The chemical problem at this site on the Sel1 repeat-containing protein from Thiopseudomonas denitrificans is that greasy and charged side chains share one mostly helical surface. A partner has to cover nonpolar groups without stranding charges away from water.

The target sequence: MTQPAISLDSAVLLATVSRRTLWRRVQDGQIGRSGTDERGRALLALADLGPLLCIRLDDEGDASLLVEADRGSAVAQNELGILCLEQAQGPVALHWFKLAAEQGHSDAMHHLSRLYLHGIEHSGGGGCCGLAQDRSQAFLWLSKAAVHGHAIAREQLAVWTGD

The starting design, a 64-residue minibinder: MREILESVLDSDNPEEFKENAEEYFKDMQKELEAAETPEEREKAINAIKRSARRMLAVADRLFQ

In silico complex, binder last:
């Protein structure tokens, strides 16, 4: 059975511990390395990362989604962004939506427009940075989604422009 | 750039339209990020709104 694994960069993004702590656990053998990907990135065993992630992976499908998103699948990146939103991880969701949108994924562009429109608050309102509301960025991303064929975005853009 | 917008508006299929539009949006993103005053930002937003109206008409034709 192939062991699911993701890059250190994705692991750091999703971890509830610092990069330093994460890397120390890799060096101490608490988190297994399962090789490198085609870009030379170290791959870390997902089974060892699971307890440290800011999101829950409820089944093998969620784990596969994370692996495919780490590998660059725009579809998986968009779906992972949705999973992150469902678990109140807006800043992490923003990251995954941006990656998918840069590959032309129109649903991700629409999600970005919604996030910029409302902003992202961290839980509790304390010292963690969210995303400030930015109506100009929201409009730009809505326009991009519409141009890429997103039907709901086209309807919303038409309302916004007064067409 | 005016040439870029004209290429978007003259696009014949969804793939061409998306590629041309992405180049145009890069320039608009740069203008929006470069705006230092509220007046500059509003000018950039209004330019985007005007081009978006025209591009929306093209998108409606191409994505039926």
């Amino acid at each position: 059975m192939t062991q699911p694994a993701i890059s250190l960069d994705s692991a750091v993004l999703l971890a509830t511990v610092s990069r330093r702590t994460l890397w120390r656990r890799v060096q101490d053998g608490q988190i297994g390395r399962s090789g490198t990907d085609e870009r030379g990135r170290a791959l870390l065993a997902l089974a060892d990362l699971g307890p440290l992630l800011c999101i829950r992976l409820d089944d093998e499908g969620d784990a596969s989604l994370l692996v495919e998103a780490d590998r660059g699948s725009a579809v998986a990146q968009n779906e992972l962004g949705i999973l992150c939103l469902e678990q109140a991880q807006g800043p992490v969701a923003l990251h995954w939506f941006k990656l998918a949108a840069e590959q032309g994924h129109s649903d991700a562009m629409h999600h970005l427009s919604r996030l910029y429109l409302h902003g992202i608050e961290h839980s509790g309102g304390g010292g963690c940075c969210g995303l400030a509301q930015d109506r100009s960025q929201a409009f730009l991303w809505l326009s991009k989604a519409a141009v890429h064929g997103h039907a709901i975005a086209r309807e919303q853009l038409a309302v916004w422009t007064g067409d | 750039m005016r040439e870029i917008l004209e290429s978007v508006l003259d696009s014949d299929n969804p793939e061409e339209f998306k590629e041309n539009a992405e180049e145009y949006f890069k320039d608009m993103q740069k203008e929006l990020e470069a705006a230092e005053t509220p007046e500059e930002r509003e000018k950039a937003i209004n330019a985007i709104k005007r081009s978006a109206r025209r591009m929306l008409a093209v998108a409606d034709r191409l994505f039926q």

All structures and effects here come from computation, not experiment. Mutations are always in the binder, and each variant is built on and compared with the best design so far, called the template. The first template is the starting design, which has no reliably predicted binding mode.

## Variant 1: R41M

R41, in the binder's third helix, has no assignable contacts yet. The predicted affinity conferred by R41M is about equal to the template's, so the template stays. Trading this charge for a flexible nonpolar chain leaves the binding mode unresolved.

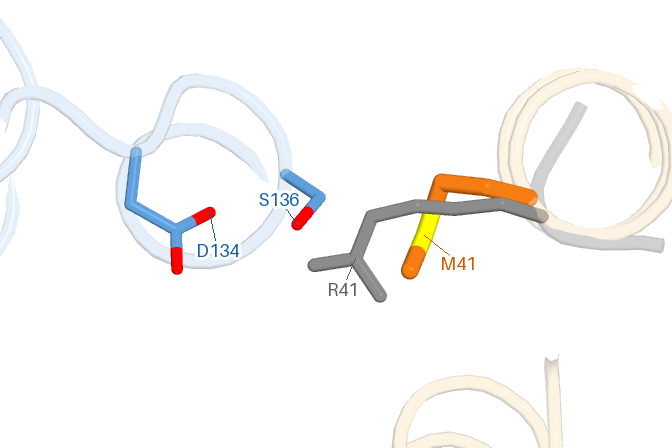
R41M is shown near target D134 and S136, with the old side chain gray, the new one orange and target residues blue. These views use one predicted model apiece and draw its polar contacts as dashes; some don't hold up in repeat predictions, and the text doesn't count them.

## Variant 2: E33R

E33, in helix 2, likewise has no known partner. Should E33R be made, recognition of the target is expected to continue essentially unaltered. The charge reversal gives no dependable placement either, and it is not kept.

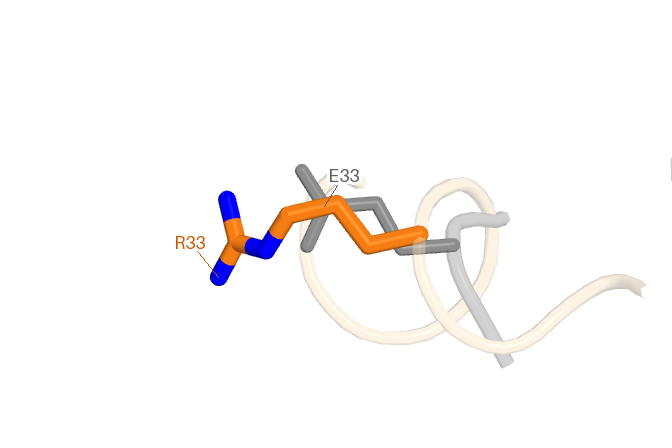
E33R is shown, with no target residue close enough to draw.

## Variant 3: F25V, K49E, L56G

These mutations shrink F25 in helix 2 and, in helix 3, reverse the charge of K49 and remove the side chain of L56, none of which has defined contacts. The variant is predicted to lose affinity and is dropped. Its placement remains uncertain. Losing nonpolar surface could be responsible, but the three effects cannot be separated.

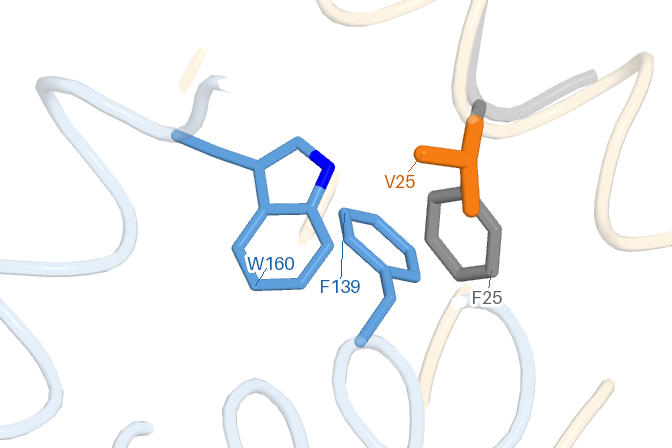
F25V is shown with target F139 and W160, the old binder laid onto the new pose.

## Variant 4: F25E, R53N

Here the F25 ring becomes an acid and R53, in helix 3, a short amide, again with no established contacts to compare. Upon these mutations, the modelled complex forms less readily, so the template stands. No convincing binding mode appears, and either change could be at fault.

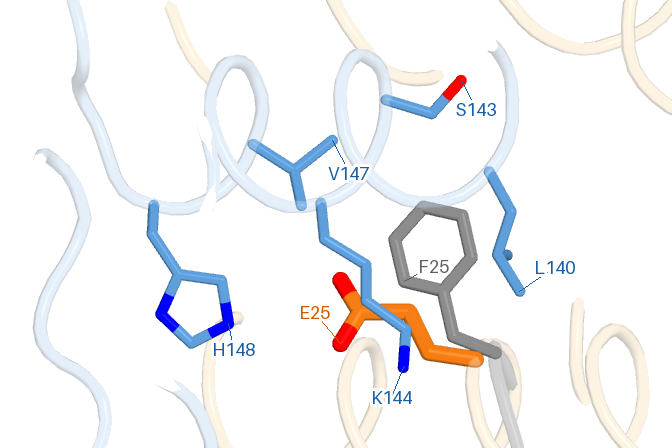
F25E is shown with target L140, S143, K144, V147 and H148.

## Variant 5: K18H, F25E, Q29I

All three positions lie in helix 2, still without identifiable partners. The predicted interface is likely worse than the template's, and the variant is set aside with its placement unresolved. Every variant that replaces F25 has fared worse, which suggests the ring is useful, although none changes it alone.

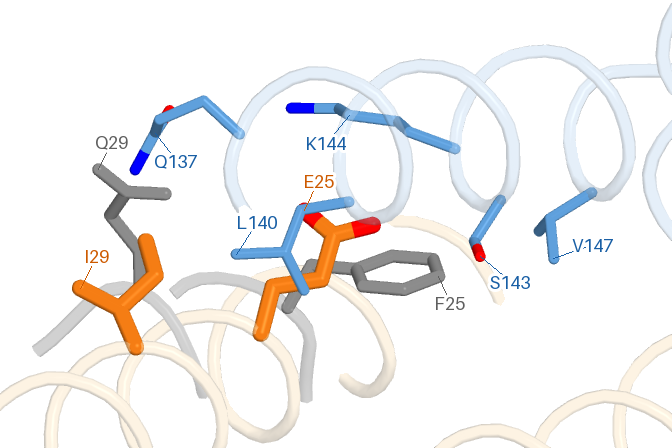
F25E and Q29I are shown with target Q137, L140, S143, K144 and V147.

## Variant 6: K18F, Q29E

K18 and Q29, neither with a known contact, become an aromatic and an acid in helix 2. It seems that this pair is favorable to predicted binding, and the variant becomes the template. The binder now has a defined position, with F18 against target H148 and E29 against target L140. A ring can cover a histidine face and glutamate's methylenes can rest on leucine, so either mutation may be helping.

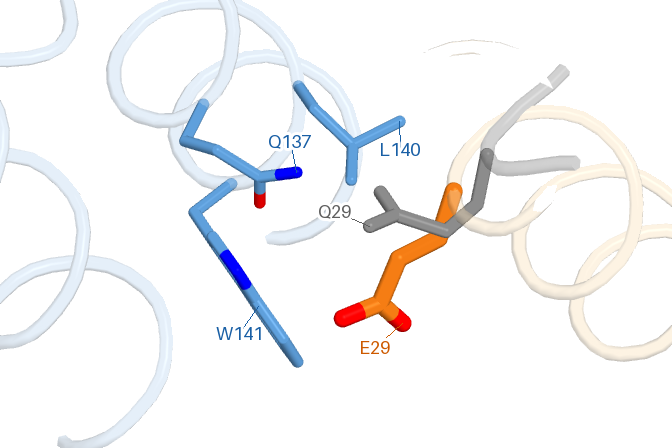
Q29E is shown with target Q137, L140 and W141.

## Variant 7: F18L, I45V, K49R

F18 lies against target H148. In helix 3, I45 touches target S136 and F139, and K49 touches target F139 and T161. The predicted affinity conferred by the three mutations exceeds the template's, so all are carried forward.

L18 and V45 keep their predecessors' partners, while R49 retains F139 but not T161. Position 18 evidently does not need a ring. Smaller side chains may fit more comfortably, or arginine's flat guanidinium may suit F139, but the contacts do not settle it.

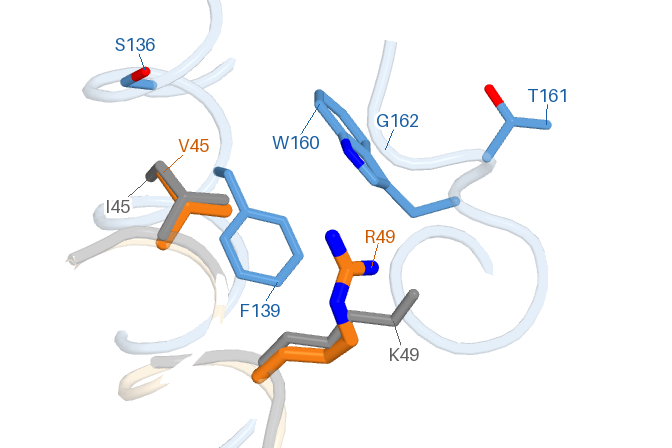
K49R and I45V are shown with target S136, F139, W160, T161 and G162.

## Variant 8: L56I

L56, in helix 3, contacts target A146, V147 and R154. Should L56I be made, recognition of the target is predicted to improve, making this the new template. I56 keeps A146 and V147 and gives up R154. Since the two residues are isomers, the gain is probably about shape, with isoleucine's earlier branch fitting these small nonpolar partners better.

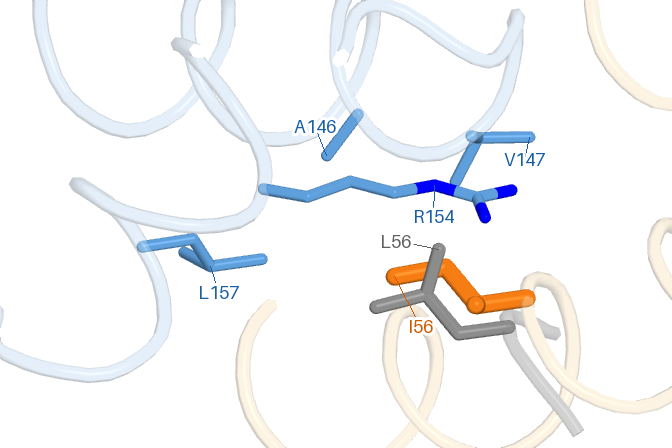
L56I is shown with target A146, V147, R154 and L157.

## Variant 9: E29Y, I56L

In the current template, E29 forms a salt bridge with target K98, and I56 rests on target A146 and V147. The variant is expected to lose affinity and is not kept.

The binder docks differently, with Y29 against target R135, S136 and F139, and L56 against target R154, L157 and A158. Tyrosine cannot replace the ion pair, and the leucine undoes an earlier gain, so both plausibly contribute.

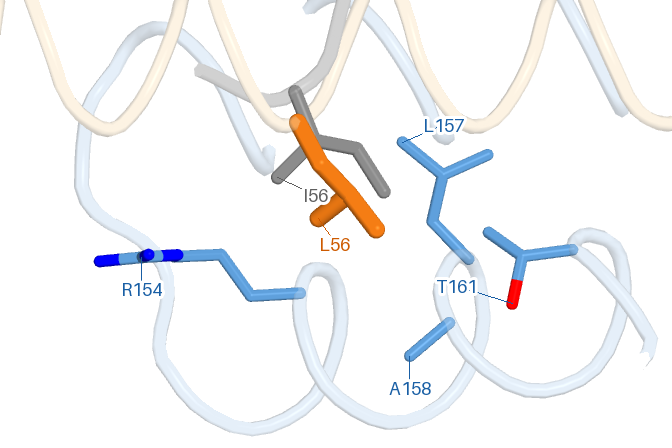
I56L is shown with target R154, L157, A158 and T161, the old binder laid onto the new pose.

## Variant 10: V45N

V45, in helix 3, sits against target S136 and F139. Upon V45N, the modelled complex forms far less readily, and valine stays.

N45 touches both residues and even adds a hydrogen bond to S136, while binder L32 loses contact with target Q137. Pulling an amide out of water to sit beside a phenyl ring probably costs more than that bond repays.

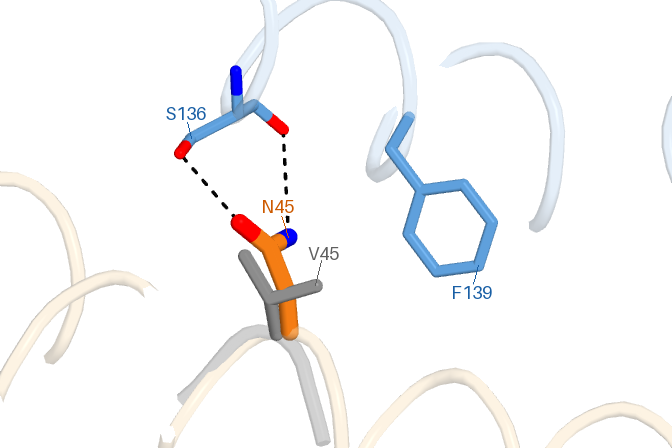
V45N is shown with target S136 and F139.

## Variant 11: N20F, E33R, M55R

In helix 2, N20 has no consistent target contact and E33 only grazes target Q137. M55, in helix 3, lies on target V147. The predicted interface for this combination is likely worse than the template's, so it is discarded.

The binder shifts to another arrangement, where R55 forms salt bridges with target E79 and D107 and touches I82. Neither F20 nor R33 engages steadily. Replacing a nonpolar contact with a charge is the obvious suspect, though not isolated here, and the new ion pairs do not rescue the variant.

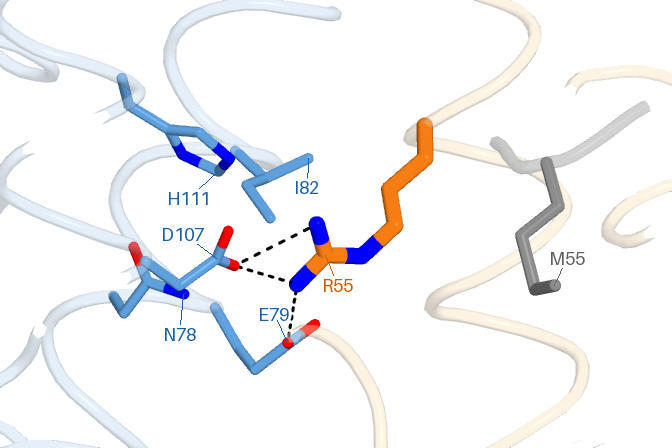
M55R is shown with target N78, E79, I82, D107 and H111, the old binder laid onto the new pose.

## Variant 12: E29P, D60E

Both original residues make salt bridges, E29 in helix 2 with target K98 and D60 in helix 3 with target R154. It seems that these mutations together are strongly unfavorable to predicted binding, and neither is kept.

The binder no longer has a reliable placement. Proline removes a charge and disrupts helical hydrogen bonding, making it the likelier cause, but the longer acid at 60 is not tested alone.

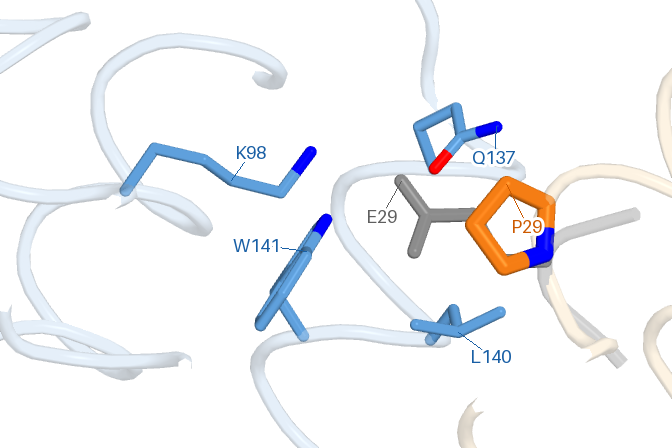
E29P is shown with target K98, Q137, L140 and W141, the variant laid onto the earlier design's pose.

## Variant 13: E22D, R53G

E22, in helix 2, forms a salt bridge with target K144, while R53, in helix 3, has no lasting target contact. The predicted affinity conferred by this pair exceeds the template's, and both mutations are adopted.

D22 hydrogen bonds to target H148 instead, and binder E29 gains contact with target L140 and W141. G53 makes no steady contact. The shorter acid may let helix 2 settle closer, or removing arginine may help indirectly, despite glycine's usual cost in a helix.

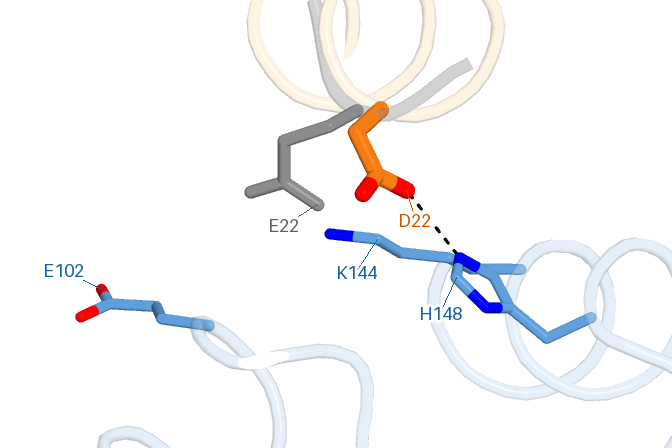
E22D is shown with target E102, K144 and H148.

## Variant 14: I48Y

I48, in helix 3, contacts both F139 and L140 of the target. Should I48Y be made, recognition is predicted to deteriorate sharply, so the template is unchanged.

Y48 keeps F139 but loses L140. Binder E29 also comes away from target W141, while binder I56 picks up target R154. The long, rigid phenol probably fits poorly and nudges the surrounding interface out of place.

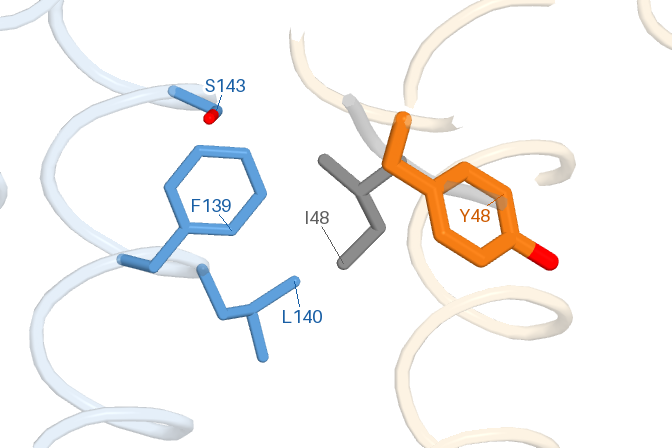
I48Y is shown with target F139, L140 and S143.

## Variant 15: E29D, I48W

E29 pairs with target K98 and leans on target L140 and W141, while I48 spans target F139 and L140. This variant is predicted to lose much of its affinity and is rejected.

No trustworthy binding mode remains. Tryptophan may crowd position 48, as tyrosine appears to, and aspartate may be too short to reach K98. Their shares of the loss are unknown.

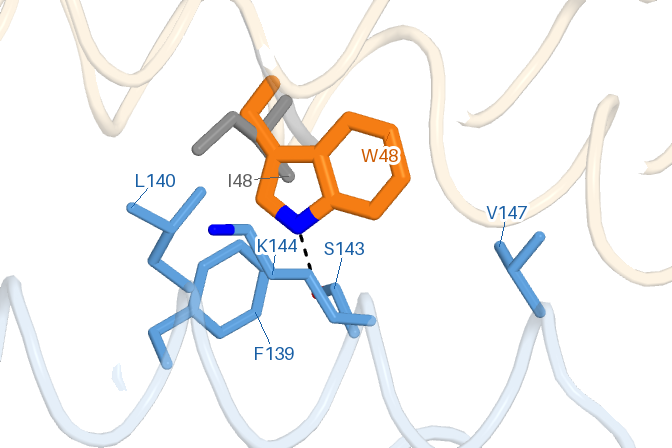
I48W is shown with target F139, L140, S143, K144 and V147.

## Variant 16: F17W, I48K

F17, in helix 2, touches target V147, and I48 again starts against target F139 and L140. Upon these mutations, the modelled complex forms far less readily, and the template stays.

The binder's position becomes uncertain. Lysine would put a charge against nonpolar partners, a plausible penalty, though the larger ring at 17 could also interfere.

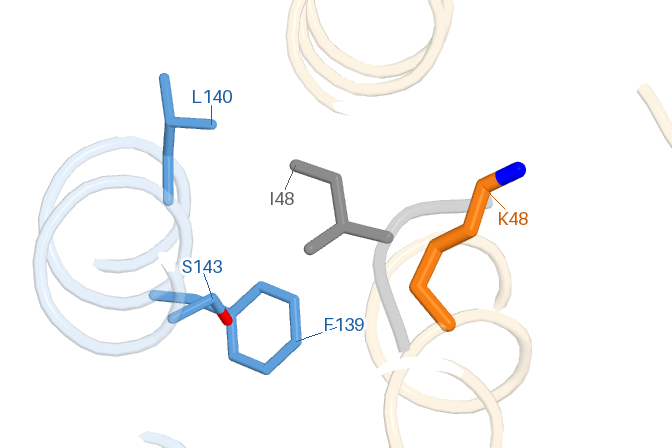
I48K is shown with target F139, L140 and S143.

## What this target wants

The best design overall is variant 13, which carries K18L, E22D, Q29E, I45V, K49R, R53G and L56I. Its interface is confidently modelled, and its predicted binding is far better than the starting design's.

Its sequence: MREILESVLDSDNPEEFLENADEYFKDMEKELEAAETPEEREKAVNAIRRSAGRMIAVADRLFQ

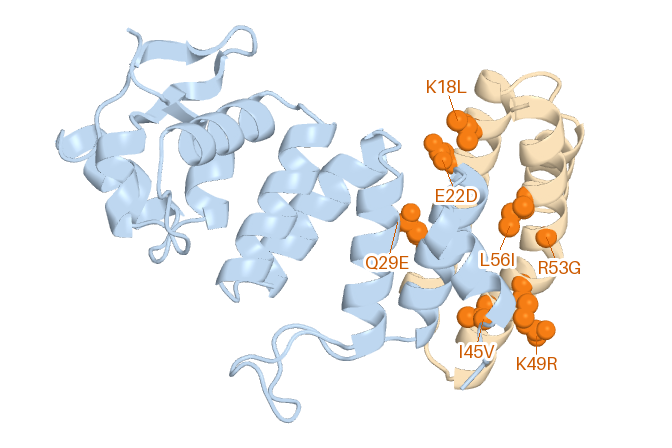
The whole final complex is shown with the target pale blue, the binder pale orange and side chains that differ from the start as orange spheres.

The predictions favor a nonpolar face, built from binder helices 2 and 3, over the target stretch from S136 to H148. Compact aliphatic residues suit helix 3: V45 on target S136 and F139, I48 on F139 and L140, and I56 on A146 and V147. Single mutations support these three choices most directly. Binder F25 spans target L140, S143, K144 and V147. Binder F17 and M55 also cover target V147, L18 meets H148, L32 covers S136, Q137 and L140, and R49 lies against F139.

Around that face, the models favor complementary polar groups. Binder E29 pairs with target K98 while touching L140 and W141, and binder D22 hydrogen bonds to target H148. Binder R41 pairs with target D134, and binder D60 with target R154. Their individual contributions to the final interface are untested.

The predictions argue most clearly against an amide at binder position 45 and tyrosine at 48. With less certainty, they also disfavor tryptophan or lysine at 48, replacing F25, a charge at 55, and exchanging E29 for tyrosine, proline or aspartate. In these models, an added hydrogen bond or salt bridge does not make up for disturbing the nonpolar fit.